The target is subtilisin inhibitor 1 from Triticeae.

Target sequence: MSTAKTSWPEVVGWPAAQAVTQVGTDRPDVAIEVLPSGTNVTPGFSNKRVRVFFDGTGSVEATPTVG

Starting nanobody, numbered sequentially along the chain: QVQLQESGGGLVQAGGSLRLSCAASGNIKSIYVSGWYRQAPGKERELVASIDDGGITNYADSVKGRFTISRDNAKNTVYLQMNSLKPEDTAVYYCAAAIDIGTNYPPGSITFRFYWGQGTQVTVSS

A model of the two together, with the target as the first chain:
């Protein structure tokens, strides 16, 4: 387990559920938001949150990051 | 408070079968993805199988064709049917899931947290 990981570029293009699995395995301390492409989100930063945006095929469209 | 409880582990001879169960209890609004992980002595924990809310499954190469993940949404329970067991399958098996407990803000947002069970030992003798 690494609580230092803050970015998951390797999951871009993966099915969103597999990306969530990887994020949760690497950072069990974060809350994970799973959001359709284009979803408006609350502004601000959190060191305990990772947002995963998915496209119309259910694939991760952008690198999930802590924030 | 969400709790995950594994059951069904034990000692089995090579070529045998076991069925693991993982029951989730507590204030659960929804489960996005559930999975089984295993950790053998001296090794890193590895994903064995996962199933998402649409029923899409994923398996580690080492278990494909031998293990089957399934779920019963009414019971918030996920299962792992393990057939054709090998001594190298010996490990502590953990269930884990991304769960929404309904405390999301703003209202209507969906936020998951990852929860882990305590693990159940599977031992496969030759």

All structures here are models, and every effect on binding is a prediction drawn from them rather than a measurement.

The first variant is V33→Q in the binder's CDR1, where the valine rests against A17 of the target's helix. Predicted binding is much weaker, and the starting design remains the parent. The model cannot place the variant reliably, so there are no new contacts to read. A long, polar glutamine is probably a poor partner for an alanine methyl group.

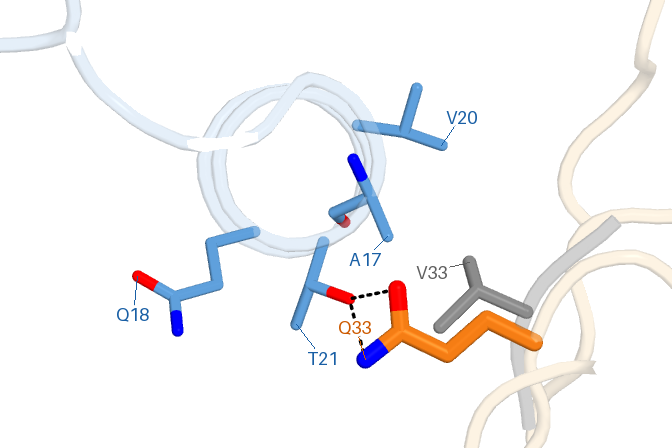
V33→Q near target A17, Q18, V20 and T21, with the old side chain gray, the new one orange and target residues blue. Only one of the repeated predictions is pictured each time, with dashes for its possible hydrogen bonds; a bond that most other predictions lack is treated as absent in the text.

F114→W changes a CDR3 residue that lies on target T21 and G24, further along the helix. The modelled interface improves, and this variant becomes the parent. Tryptophan keeps both contacts and extends to target T25 and P28. Binder W116 also meets T25, although framework Y37 loses its hydrogen bond to that residue. Glycine leaves a flat spot on a helix, and the broader ring likely covers it and its surroundings better.

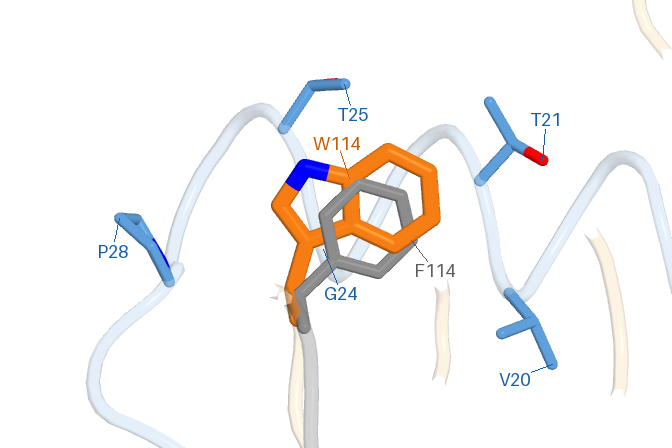
F114→W with target V20, T21, G24, T25 and P28.

In CDR1, Y32→A replaces a ring that touches target A16, A17 and V20 on the helix and V34 on the neighboring strand. The predicted effect is strongly negative. Alanine only grazes target V20 and T21, the binder shifts, and its W114 loses T21. The tyrosine seems to help seat the binder by spanning helix and strand.

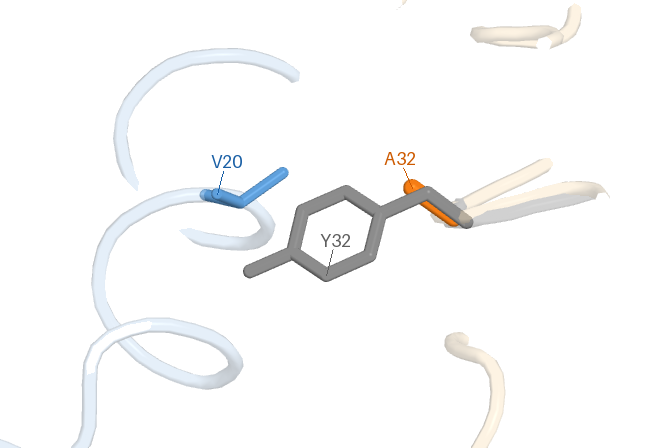
Y32→A near target V20, with the old binder superimposed on the new pose.

Back in CDR3 comes F112→L. The phenylalanine contacts target V34, while its backbone hydrogen-bonds to that of target I32. Predicted binding is much stronger, so leucine is carried forward. The backbone bond survives, and the side chain now meets target V20. Binder Y37 regains its bond to T25, and binder L47 and P106 touch T21 and T39 respectively, though a few other contacts lapse. A smaller aliphatic group may fit between helix and strand more comfortably than a rigid ring.

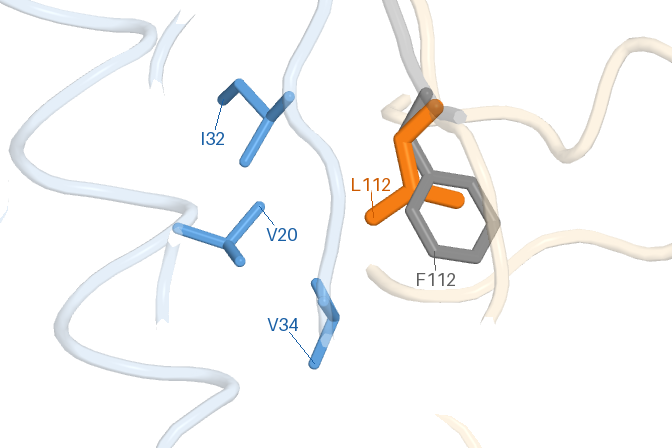
F112→L with target V20, I32 and V34.

S109→Y alters a CDR3 serine lying against L35 on the target's strand. The variant is inferior by the score and is dropped. Yet tyrosine touches target E33, L35 and V41 and hydrogen-bonds to the backbone of N40 and T42, while binder P106 loses target T39. These contacts do not readily explain the decline.

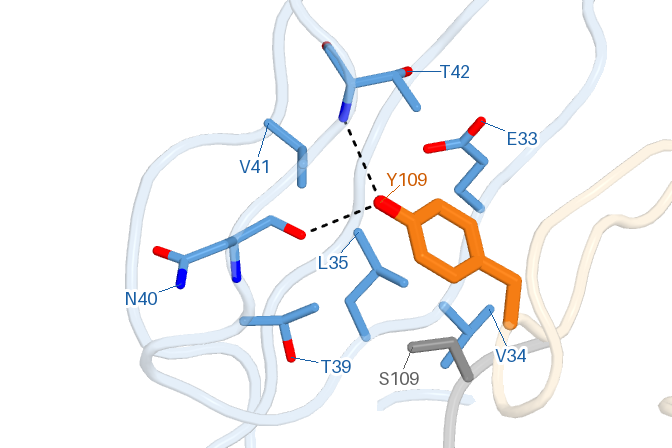
S109→Y with target E33, V34, L35 and T39 through T42.

The next variant combines P106→S/S109→Y/L112→V, all in CDR3. In the parent, the proline touches target T39, the serine L35, and the leucine V20, with its backbone bonded to I32. Together the changes are expected to enhance affinity, and all three are kept. S106 has no stable contact, Y109 lies on target E33, L35 and T39, and V112 keeps the backbone bond while packing against target I32. Binder W114 recovers T25 and P28. Since the same tyrosine was unfavorable alone, its value may depend on the surrounding loop, or the other changes may outweigh its cost.

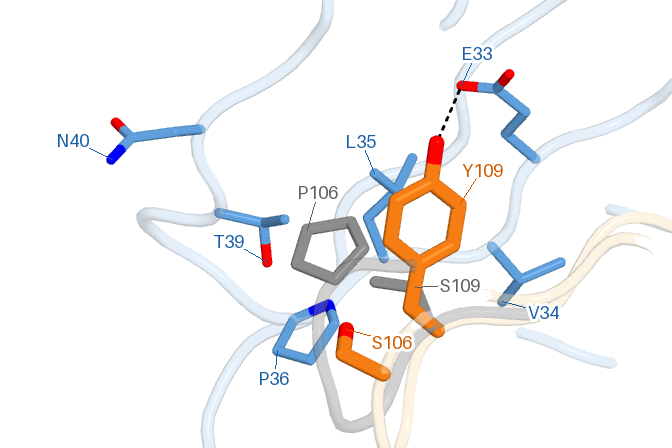
S109→Y and P106→S with target E33 through P36, T39 and N40.

N58→I/Y105→M/G108→M involves residues with little hold on the target. N58 in CDR2 brushes target Q18, while in CDR3, Y105 has no lasting contact and G108 brushes target P36. The predicted effect is positive, making this the new parent. I58 packs against Q18, M105 stays clear, and M108 only skims P36 and T39; binder Y109 loses T39. Isoleucine lying along the glutamine's methylenes is a plausible source of the gain, but no change is tested separately.

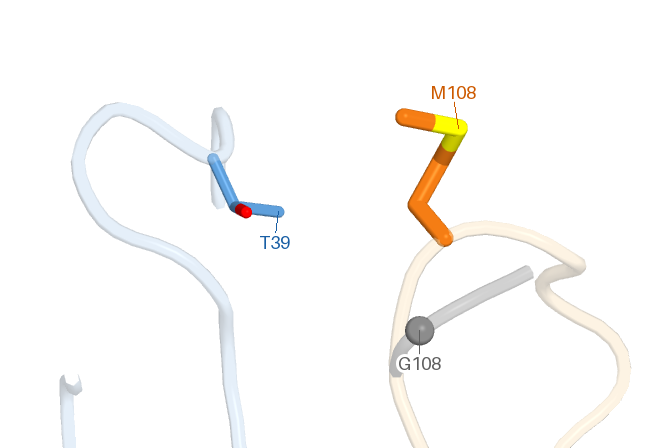
G108→M near target T39, with the old binder overlaid on the new pose.

W114→N replaces the ring covering target T21, G24, T25 and P28. The modelled interface deteriorates sharply. Asparagine reaches only G24, and binder Y37 comes off T25. A short polar side chain apparently cannot supply the broad surface this patch favors.

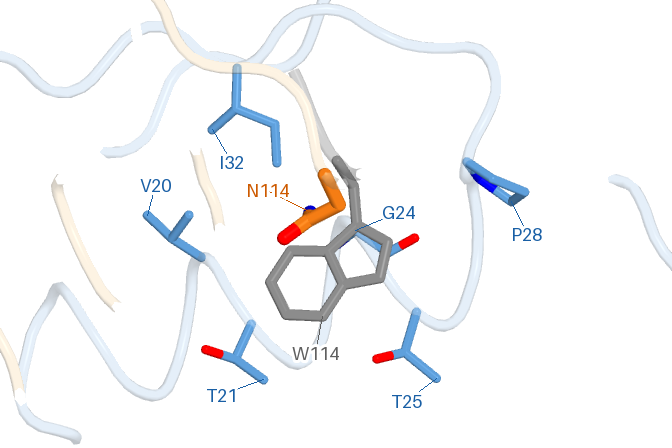
W114→N with target V20, T21, G24, T25, P28 and I32.

At the base of CDR3, A98→D changes an alanine in glancing contact with target V20. This is expected to reduce affinity greatly, and no dependable binding pose emerges. Burying a charge beside the valine would be costly, which may be the cause.

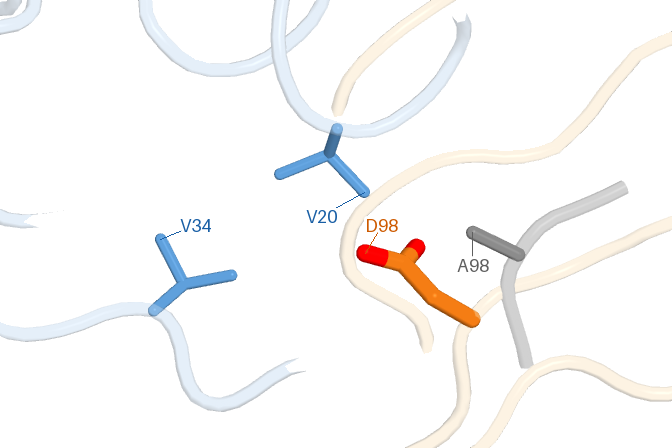
A98→D with target V20 and V34.

Y32→I/V33→P/V112→I alters both CDR1 and CDR3. The tyrosine contacts target A17, V20 and V34, binder V33 contacts A17, and V112 packs and hydrogen-bonds with target I32. The variant is far inferior by the score, and its position on the target is uncertain. Losing the ring or constraining CDR1 with proline could each be responsible.

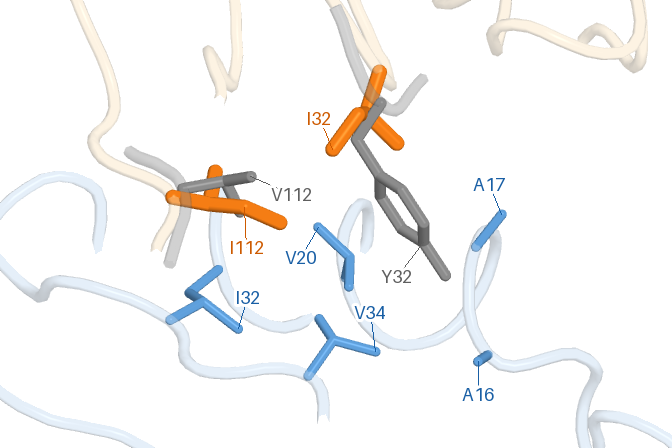
V112→I and Y32→I with target A16, A17, V20, I32 and V34.

In Y32→F/Y109→S/T111→V, the same CDR1 tyrosine changes along with two CDR3 residues: Y109, on target E33 and L35, and T111, on E33. Predicted binding is weaker. F32 preserves the tyrosine's contacts and adds target A16, V111 still touches E33, and S109 retains only L35. Reduced coverage of the strand may matter, but so may the hydroxyls removed at binder positions 32 and 111.

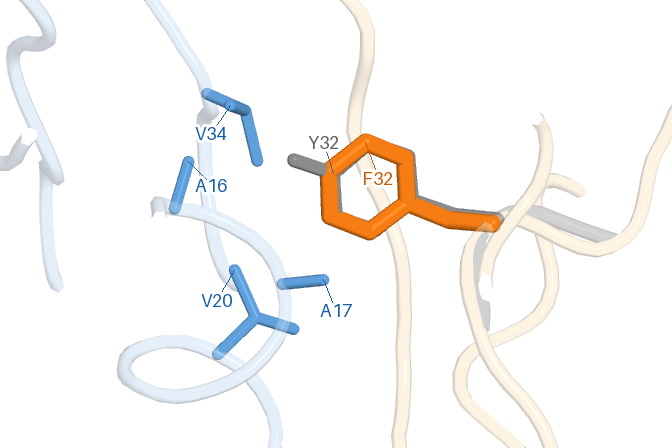
Y32→F with target A16, A17, V20 and V34.

Y32→K/Y109→L/I110→P replaces both of those tyrosines and CDR3's I110, which packs on target V34 and shares a backbone hydrogen bond with it. The predicted effect is strongly negative, leaving no trustworthy pose. Proline has no amide hydrogen and could disrupt the backbone pairing, while lysine brings charge to a nonpolar patch. Their contributions cannot be separated.

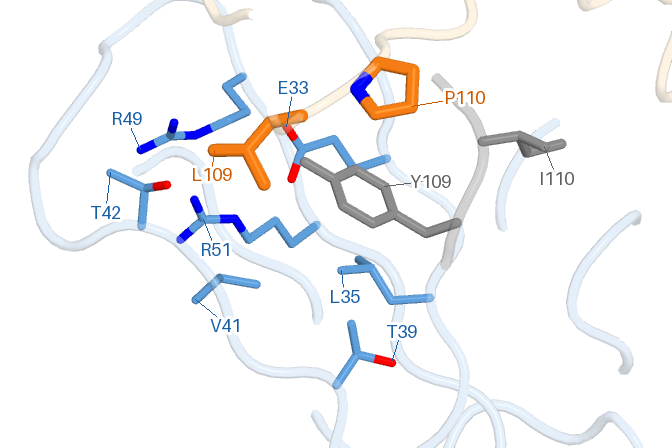
Y109→L and I110→P, overlaid on the earlier design's pose, with target E33, L35, T39, V41, T42, R49 and R51.

Within CDR3, M108→R/V112→W/R113→Y changes a methionine skimming target P36 and T39, the valine paired with target I32, and an arginine lying on target A31. The modelled interface deteriorates greatly. R108 just reaches P36 and N40, and Y113 stays on A31. W112 keeps the backbone bond but packs on target V34, a contact that binder I110 loses. Crowding by tryptophan would fit the earlier gain on replacing phenylalanine here, though the other changes may contribute.

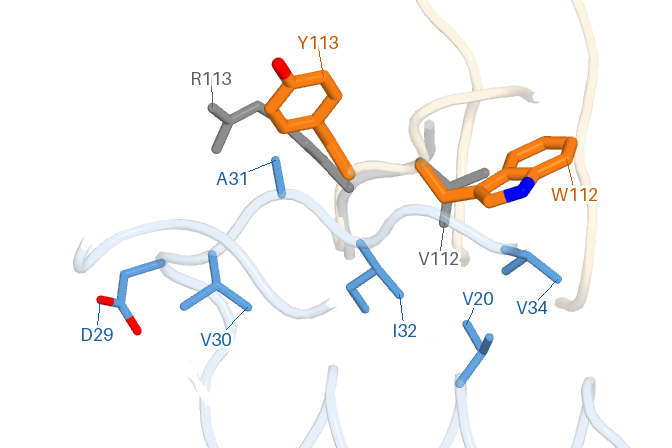
V112→W and R113→Y with target V20, D29 through I32, and V34.

M108→G/I110→L/W114→L takes in that same methionine, the isoleucine on target V34 and the tryptophan over the end of the helix. It is expected to reduce affinity. G108 still brushes target P36 and L110 keeps both interactions with V34, but L114 covers only G24 and T25. Binder Y37, D52 and V112 also lose packing contacts. The smaller side chain at 114 is the likeliest cause, in keeping with the asparagine result.

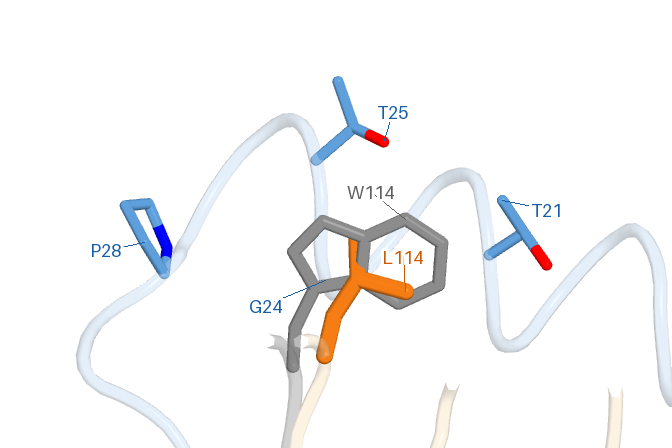
W114→L with target T21, G24, T25 and P28.

With I58→L/A98→I/R113→L, the binder residues replaced are those on target Q18, near V20 and on A31, respectively. Predicted binding is far weaker, and the model finds no convincing arrangement. Position 98 may have little room for anything beyond alanine, as aspartate also hinted, but this variant does not isolate it.

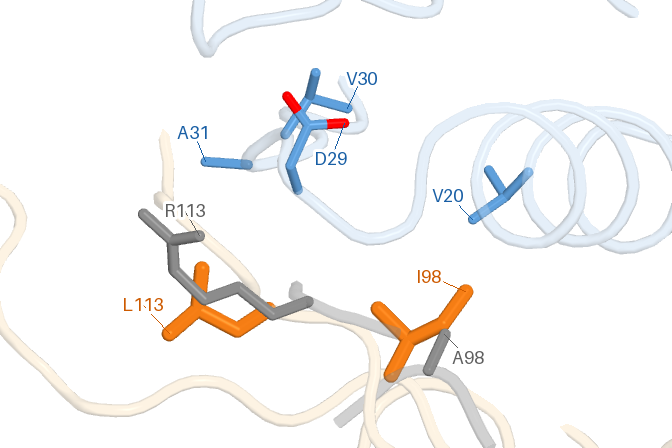
R113→L and A98→I with target V20, D29, V30 and A31.

Y32→I, on its own, replaces the CDR1 ring that rests on target A17, V20 and V34. The predicted effect is strongly negative, again without a reliable pose. This change could therefore account for the earlier triple variant containing it. Hydrophobicity alone seems insufficient here, perhaps because a branched side chain lacks the ring's reach and flat face.

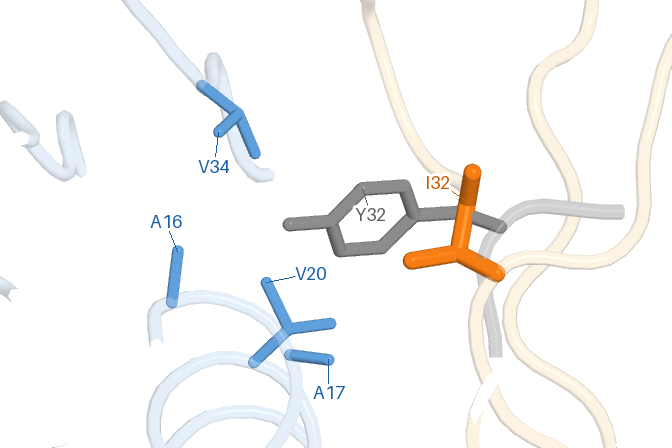
Y32→I with target A16, A17, V20 and V34.

The best design overall carries N58→I/Y105→M/P106→S/G108→M/S109→Y/F112→V/F114→W. Its interface is modelled with confidence, and it is far superior to the start by the score.

Final sequence: QVQLQESGGGLVQAGGSLRLSCAASGNIKSIYVSGWYRQAPGKERELVASIDDGGITIYADSVKGRFTISRDNAKNTVYLQMNSLKPEDTAVYYCAAAIDIGTNMSPMYITVRWYWGQGTQVTVSS

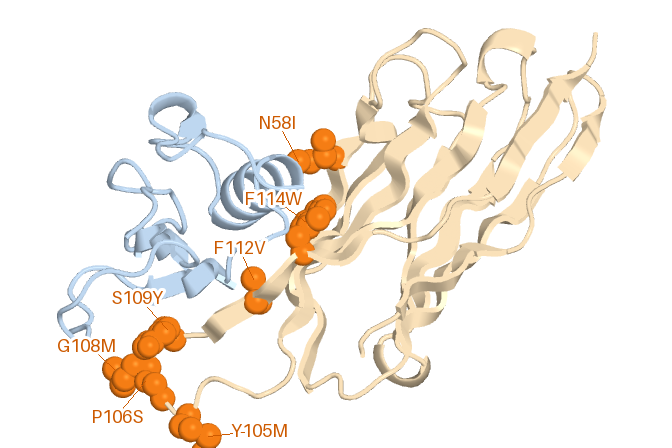
The final complex, with the target pale blue, the binder pale orange and side chains that differ from the start as orange spheres.

The predictions favor a binder that covers the target's helix while pairing with the adjacent strand. On the helix, they favor an aromatic ring at binder position 32, reaching from target A17 and V20 to V34, and tryptophan at 114 across T21, G24, T25 and P28. Compact nonpolar residues suit binder positions 33 and 98. Along the strand, binder 110 and 112 supply backbone hydrogen bonds to target V34 and I32, with aliphatic side chains beside them and leucine or valine preferred at 112. Binder I58 on target Q18 and Y109 on E33 and L35 are favored only as parts of combinations. The models argue against losing the ring at 32 or 114, glutamine at 33 and charge at 98, and, less certainly, against bulk at 98 or 112 and proline at 110.